# Shaping a minibinder for the FAD assembly factor SdhE

The binder covers a mostly helical surface of SdhE from Piscirickettsiaceae, where an exposed phenylalanine lies among lysine and arginine side chains, followed by a short loop and a helix bearing glutamate and tyrosine.

Target sequence: MTVESEQQLLQWKRLQFNCRRGNAEVEYLLSSYCHHLNPQNPHHRDQMDDLEALLSESDQTLFEWLLQSDTAESPGLIKIPDAFKPLIQAIRCFNRNMTT

Starting binder, 93 residues: DRIERAMEEFFDFIYELIENENAEEEELYYYMKKFYRYLKNRGLREFRRSFEEFYEEFKKAKSKEERKRLLREFRIEFQRAIRRRRRRRRRNQ

Predicted starting complex, target first:
């Protein structure tokens, strides 16, 4: 285990903890996606960094983006920034139970 | 099951922060407070007193080894409480 590998593992554990949210569905979507990431896999490094940025957002914002953005007609919904759109889609697709 | 997994993730994470010599005391307390808030928001108020007692002792700890000992003790007590809660709910239905 290298120093860099230890730092990636710590980052991954921090992400897992930061996925714990007040809304159970948001928590499930984030935690499930985060759990499949492998901190030792270089192909997952950018995804971990992108997730870290997403997890800085509030519970209400994440609720709107993950659960409301495609089906809600309510005024005042927060739009998903272009930079987060691929990640939001990836999280939603991963959690549709299409893999098992 | 989900609560038990969240608790295990918390303990693993805090343990790694304690082992990391660069981890700041403020960072440790920040995450402890987040976990307490998580327990409260998930309706686990019966663990509030137990967590508050653990947190007060954790703040007094002067060494990495004392913090690890306190964490291990709380983890064991929490696991036992979760298992008892599960058994009661299964018996009631």
């Amino acid at each position: 285990m290298t120093v860099e590998s230890e730092q990636q593992l710590l980052q991954w554990k921090r992400l897992q903890f930061n996925c714990r949210r007040g809304n159970a569905e948001v928590e499930y979507l984030l935690s499930s996606y985060c759990h499949h990431l492998n901190p030792q896999n270089p192909h997952h490094r950018d995804q971990m960094d992108d997730l870290e940025a997403l997890l800085s957002e509030s519970d209400q914002t994440l609720f709107e983006w993950l659960l409301q953005s495609d089906t809600a007609e309510s005024p005042g919904l927060i739009k998903i920034p272009d930079a987060f759109k691929p990640l939001i889609q990836a999280i939603r697709c991963f959690n549709r139970n299409m893999t098992t | 099951d989900r609560i038990e997994r969240a608790m295990e993730e918390f303990f693993d994470f805090i343990y790694e922060l304690i082992e990391n010599e660069n981890a700041e005391e403020e960072e440790l307390y920040y995450y402890m407070k987040k976990f307490y808030r998580y327990l409260k928001n998930r309706g686990l108020r019966e663990f509030r007193r137990s967590f508050e007692e653990f947190y007060e002792e954790f703040k007094k700890a002067k060494s990495k080894e004392e913090r690890k000992r306190l964490l291990r003790e709380f983890r064991i007590e929490f696991q036992r409480a979760i298992r008892r809660r599960r058994r009661r709910r299964r018996r009631n239905q």

The binder meets this surface with its first two helices. Each mutant is built on the running best and compared with it. All structures and binding outcomes here come from computational prediction, not from measurement.

## F13N

Is this binder improved by F13N?

Prediction: It appears not; modelled binding worsens.

Binder F13, in helix 1, rests against target L10, K13, R14 and F17. Small, polar asparagine probably cannot fill that space, and the mutant has no reliable placement on the target.

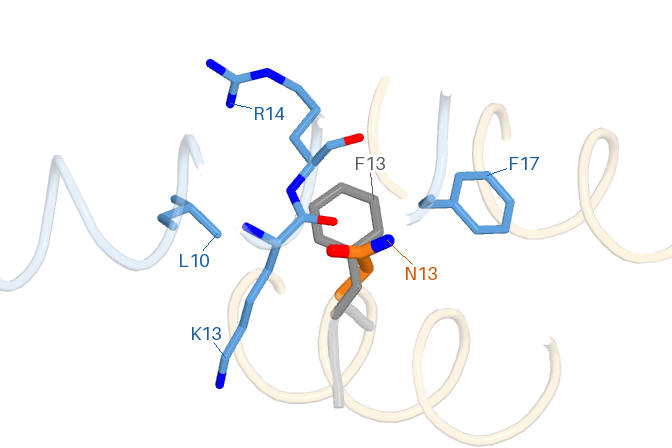
F13N overlaid on the earlier pose, with the old side chain gray, the new one orange, and target L10, K13, R14 and F17 blue. In every panel, a dashed line is a polar contact in that particular model; a bond that most other predictions lack is treated as absent in the text.

## F13D

Would F13D be considered an affinity-maturing change?

Prediction: No, it erodes predicted affinity.

No convincing complex emerges. Aspartate might seem to complement target K13 and R14, but their hydrocarbon stems may matter more here than their charged tips.

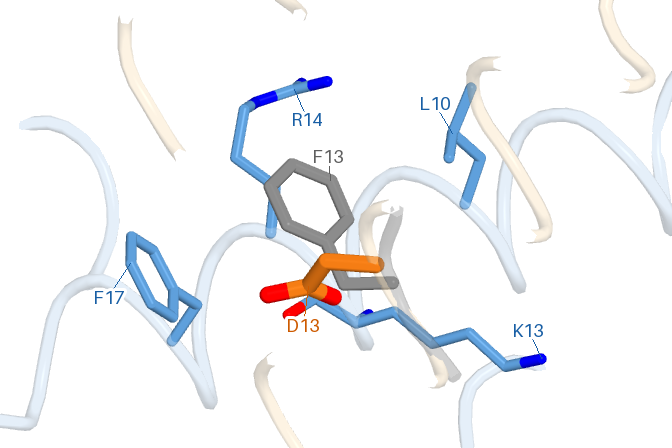
F13D overlaid on the earlier pose beside target L10, K13, R14 and F17.

## D12W+F13M

Is D12W+F13M favourable or unfavourable for binding?

Prediction: Unfavourable.

Binder D12 only grazes target K13. Tryptophan adds bulk there, while methionine keeps position 13 hydrophobic but removes its ring. The binder's placement becomes uncertain, and the two effects cannot be separated.

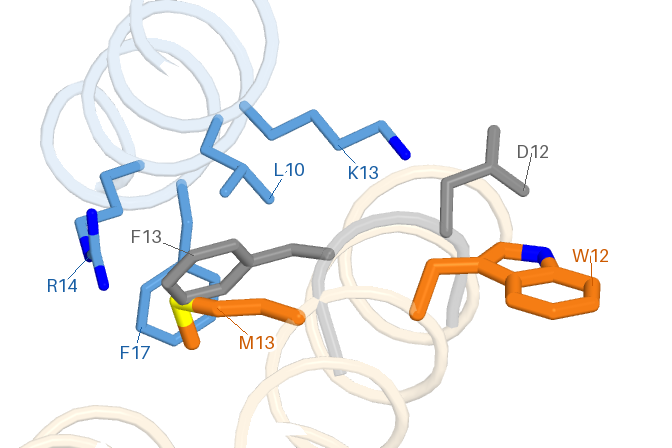
D12W+F13M near target L10, K13, R14 and F17.

## N22R+R42K

Does the N22R+R42K mutant outperform the running best at binding?

Prediction: Yes, it is expected to outperform.

In binder helix 2, K42 keeps arginine's salt bridge to target E27 and adds a hydrogen bond to the target R21 backbone. Binder loop position 22, previously without a lasting contact, now brushes target V3. The added bond is a plausible cause, though neither substitution is tested alone. Both carry forward.

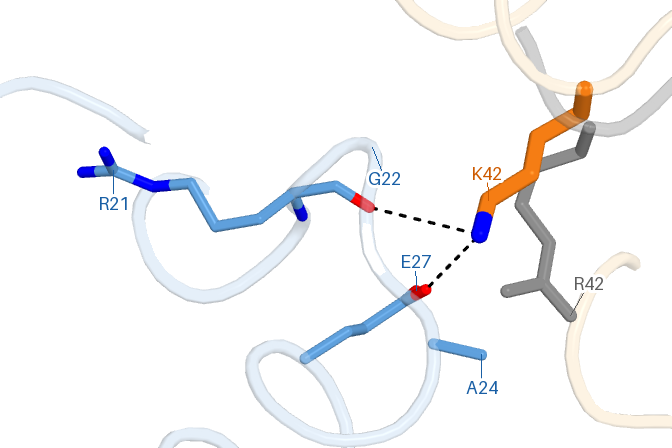
R42K beside target R21, G22, A24 and E27.

## D12W+E16Y+Y31D

Is this binder improved by D12W+E16Y+Y31D?

Prediction: It appears not; computed binding worsens sharply.

Besides enlarging binder position 12, this removes the acid that pairs with target K13 and the helix 2 ring that lies against target R14 and F17. Either loss could explain why no dependable complex forms.

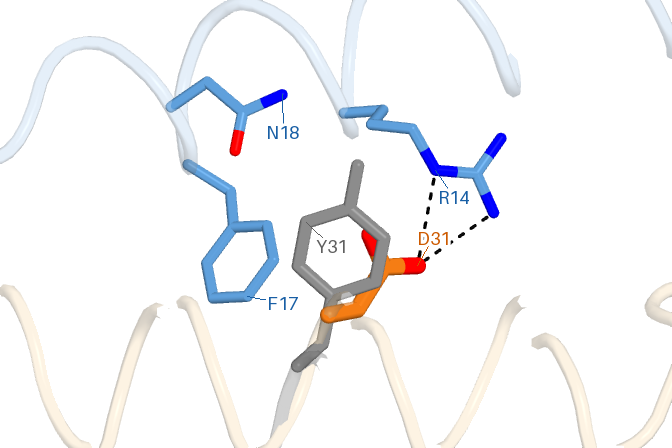
Y31D beside target R14, F17 and N18.

## F13Y

Would F13Y count as an affinity-maturing change?

Prediction: No, modelled affinity declines.

Tyrosine still meets target L10, K13 and R14 but loses F17, while binder E9 gains contact with target Q16. The added hydroxyl may nudge the ring away from its aromatic partner.

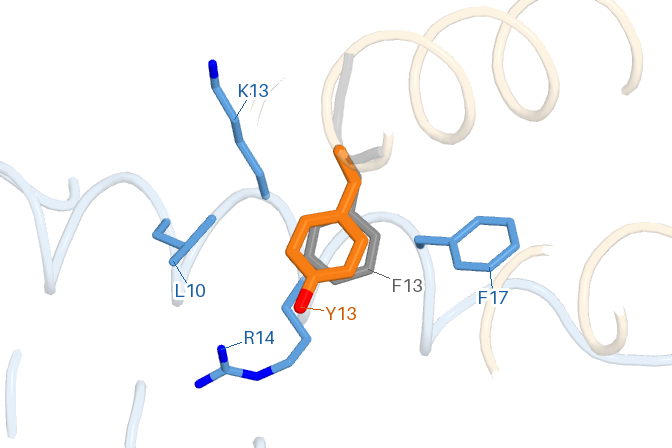
F13Y among target L10, K13, R14 and F17.

## F13R

Is F13R favourable or unfavourable for binding?

Prediction: Strongly unfavourable.

Arginine replaces the binder's ring with a positive charge beside target K13 and R14. Repulsion probably compounds the lost packing, and the mutant cannot be placed reliably.

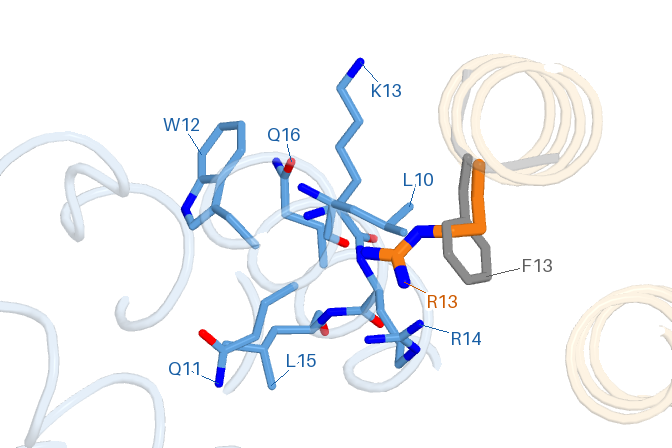
F13R overlaid on the earlier pose near target L10, K13, R14 and Q16.

## E9L+Y31F+K34V

Does E9L+Y31F+K34V outperform the running best at binding?

Prediction: No, it is expected to underperform badly.

Leucine cannot keep binder E9's salt bridge to target R20. Binder Y31 and K34, both against target F17, lose a hydroxyl and a long charged side chain respectively. With no clear bound arrangement, the cause stays unresolved.

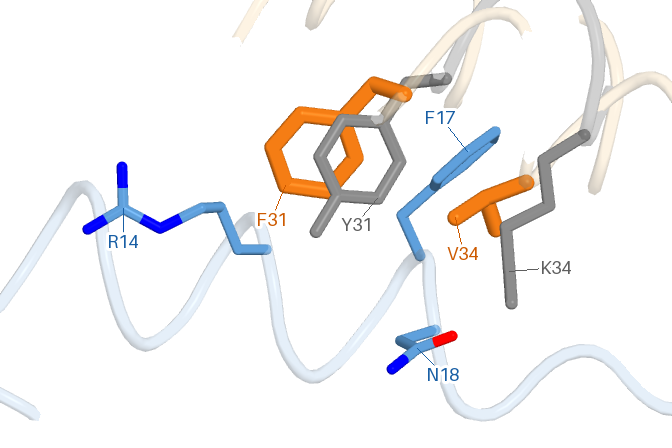
Y31F+K34V near target R14, F17 and N18.

## R2M+R5D+K42M

Is this binder improved by R2M+R5D+K42M?

Prediction: It appears not; modelled binding is far worse.

Binder R2 skims target R20, A24 and Y28, and binder R5 sits near the similarly charged target R20. Methionine at 42 cannot make lysine's polar bonds to target R21 and E27. That loss is a reasonable suspect, but the complex is too uncertain to confirm it.

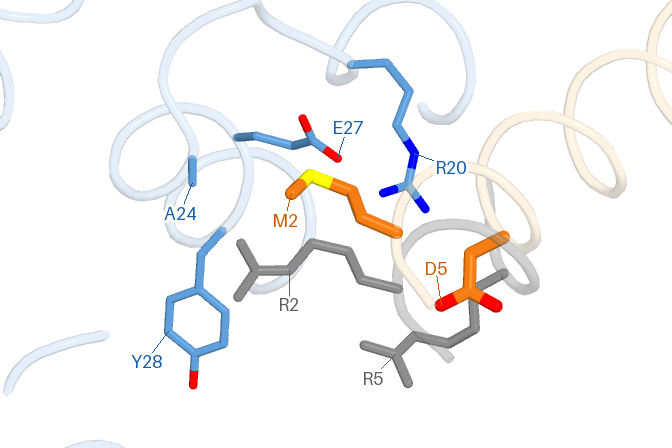
R2M+R5D near target R20, A24, E27 and Y28.

## K34Q

Would K34Q be considered affinity-maturing?

Prediction: No, it greatly erodes predicted affinity.

Binder K34 lies against target F17, close to positive target R21. Removing its charge might look helpful, yet no trustworthy complex remains. Lysine's long hydrocarbon stem may provide packing that glutamine cannot.

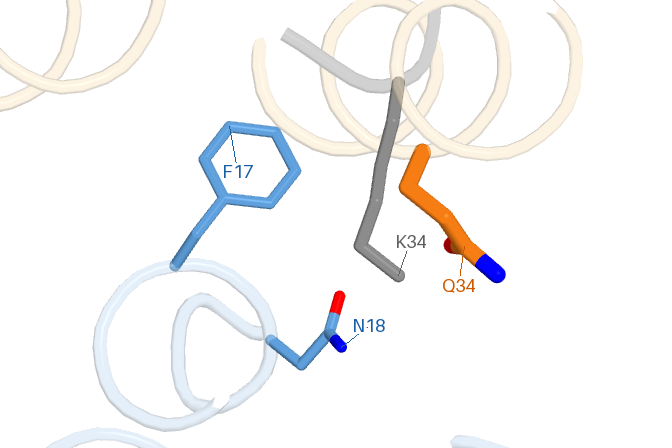
K34Q beside target F17 and N18.

## A6E+R22V+F35A

Is A6E+R22V+F35A favourable or unfavourable for binding?

Prediction: Very unfavourable.

Binder A6 nestles against target R20, binder R22 grazes target V3, and binder F35 meets target F17. Glutamate may crowd the first site and alanine may hollow out the last, though the mutant's placement is too doubtful to tell.

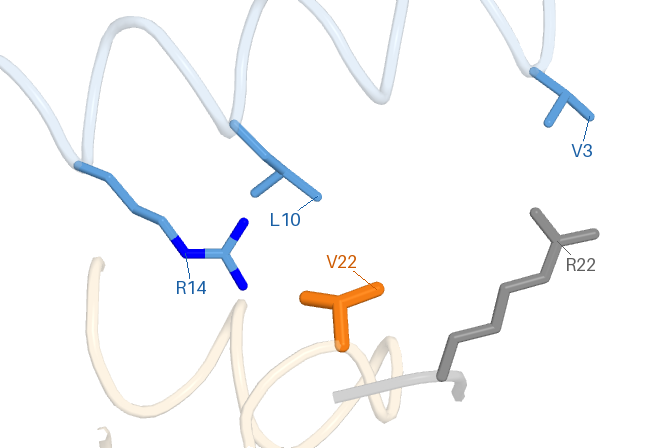
R22V near target V3, L10 and R14.

## E27Y+K34Y

Does E27Y+K34Y outperform the running best at binding?

Prediction: No, its computed binding falls far short.

The binder's own E27, in helix 2, forms a salt bridge with target R14. One tyrosine removes that charge, while the other puts a bulky ring where lysine meets target F17. No credible complex results.

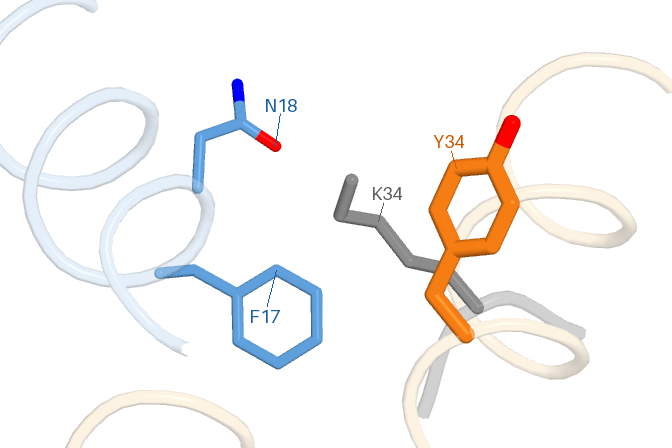
K34Y overlaid on the earlier pose beside target F17 and N18.

## E27Y

Is this binder improved by E27Y alone?

Prediction: It appears not; modelled binding worsens.

The salt bridge to target R14 becomes a hydrogen bond. Binder K42 gains a bond to the target G22 backbone and binder R5 escapes target R20, but apparently neither compensates. The milder decline suggests that K34Y adds harm in the preceding pair.

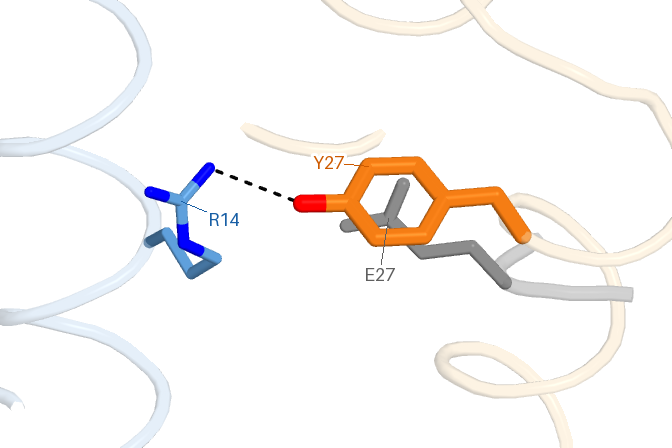
E27Y beside target R14.

## F10W

Would F10W be an affinity-maturing change?

Prediction: No, expected affinity drops.

Either ring at this helix 1 position touches target F17, but with tryptophan, binder F13 loses its own contact with F17. The larger ring seems to disturb the shared packing.

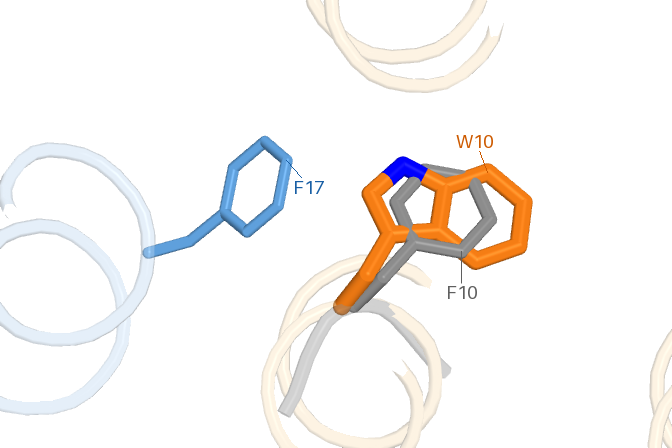
F10W against target F17.

## R5A+E9D+E65R

Is R5A+E9D+E65R favourable or unfavourable for binding?

Prediction: Favourable.

In binder helix 1, A5 removes a positive charge near target R20, and the shorter D9 preserves the salt bridge to it. Binder K42 gains a hydrogen bond to the target G22 backbone, while position 65, in helix 4, stays off the interface. Reduced repulsion may help, but is not isolated. All three carry forward.

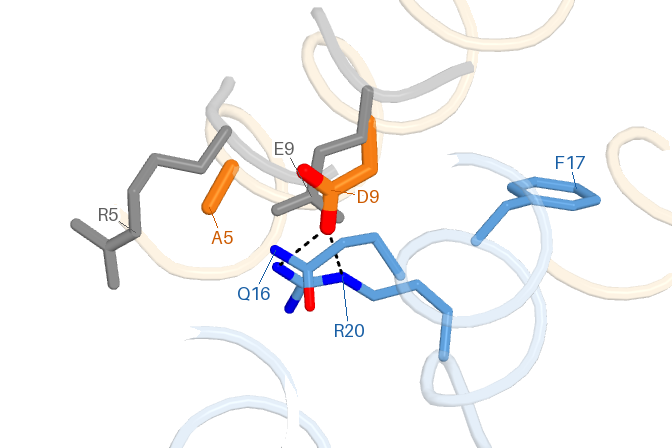
R5A+E9D near target Q16, F17 and R20.

## R2M+E16R+Y38H

Does R2M+E16R+Y38H outperform the running best at binding?

Prediction: No, it is predicted to underperform by a wide margin.

Binder position 2 shifts from target A24 to E27. Position 16 loses its salt bridge to target K13, though binder D12 gains one. Binder H38 still touches target R20 but lacks tyrosine's packing and hydrogen bond with target E27. Both histidine's shorter reach and arginine's charge could hurt.

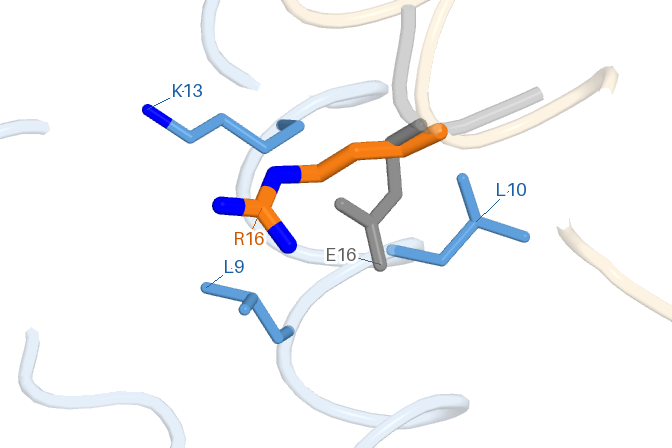
E16R beside target L9, L10 and K13.

## R2M

Is this binder improved by R2M alone?

Prediction: It appears so; modelled binding improves.

At the start of helix 1, methionine trades arginine's contact with target A24 for packing against target E27 and Y28. A flexible, nonpolar chain plausibly suits the tyrosine ring. R2M carries forward, and the earlier losses involving it probably stem from its companions.

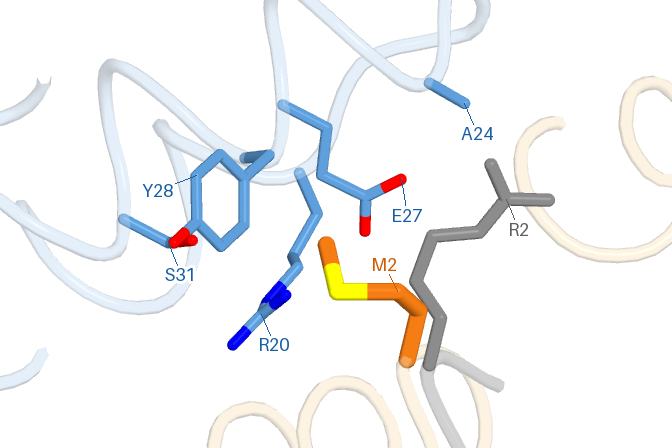
R2M near target A24, E27 and Y28.

## E16A+N41E+R75E

Would E16A+N41E+R75E be considered affinity-maturing?

Prediction: Yes, it matures predicted affinity.

Binder A16 gives up the salt bridge to target K13, which binder D12 takes over. Binder E41, in helix 2, newly reaches target G22, although near negative target D59. Binder K34 loses a hydrogen bond to target N18, and position 75, in helix 4, stays out of contact. These mixed changes offer no single explanation. All three carry forward.

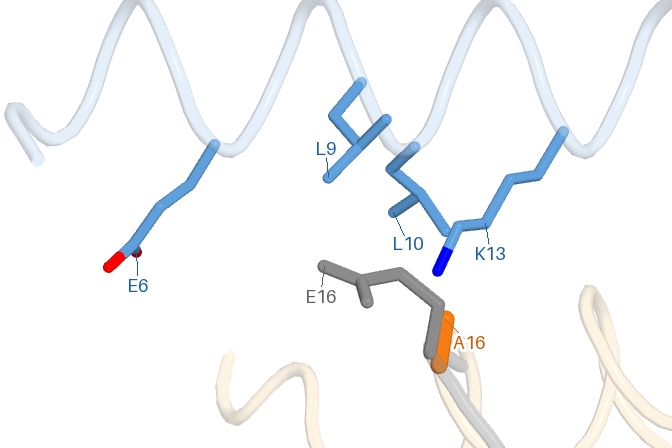
E16A near target E6, L9, L10 and K13.

## F13Y

Is F13Y favourable or unfavourable for binding in this background?

Prediction: Neither; it looks neutral.

Tyrosine again loses target F17, which binder D9 now touches. Binder N20 leaves target L10, and binder E27 loses its bridge to target R14. The contacts do not clearly explain why tyrosine is now tolerated. The running best keeps F13.

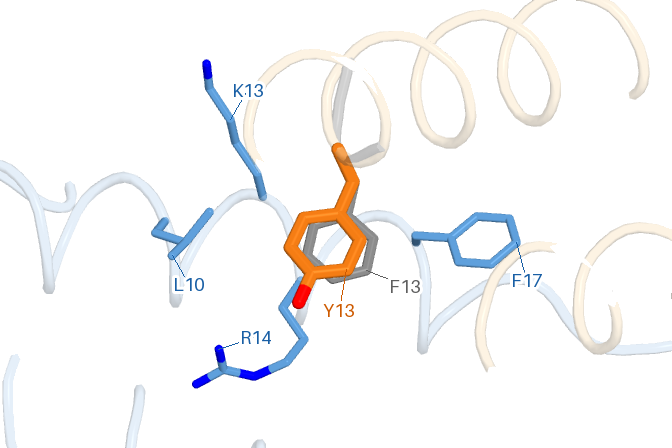
F13Y among target L10, K13, R14 and F17.

## What SdhE wants from a binder

The overall best is R2M+R5A+E9D+E16A+N22R+N41E+R42K+E65R+R75E, predicted to bind far better than the start, with a confidently modelled interface.

Final sequence: DMIEAAMEDFFDFIYALIENERAEEEELYYYMKKFYRYLKEKGLREFRRSFEEFYEEFKKAKSKRERKRLLREFEIEFQRAIRRRRRRRRRNQ

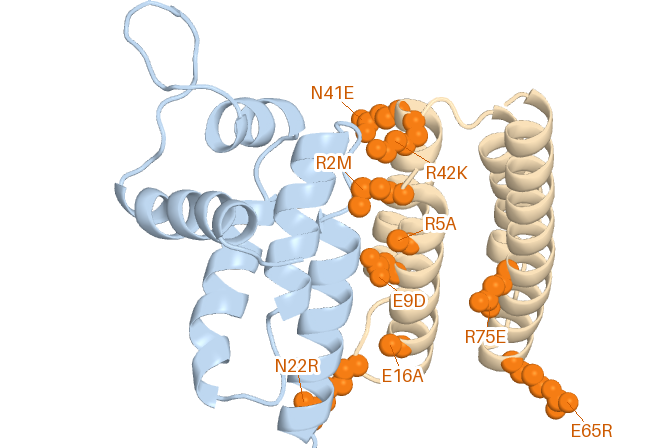
The final complex, with the target pale blue, the binder pale orange, and side chains that differ from the start as orange spheres.

The predictions favour surrounding target F17 with binder F10, F13, Y31, F35 and the long side chain of K34. They favour acids facing the target's basic residues: binder D9 with target R20, binder D12 with target K13, and binder E27 with target R14. Around target E27, they favour binder Y38 for hydrogen bonding, M2 for packing, and K42 for a salt bridge plus bonds to the neighbouring loop backbone. Alanine appears to suit binder positions 5, 6 and 16, though that evidence comes from combined substitutions.

On the binder, the predictions argue against small polar or charged residues at 13, tryptophan at 10, replacing lysine at 34, and exchanging the acid at 27 for tyrosine. More tentatively, they discourage positive charge at 5 and 16, which face the target's own basic side chains.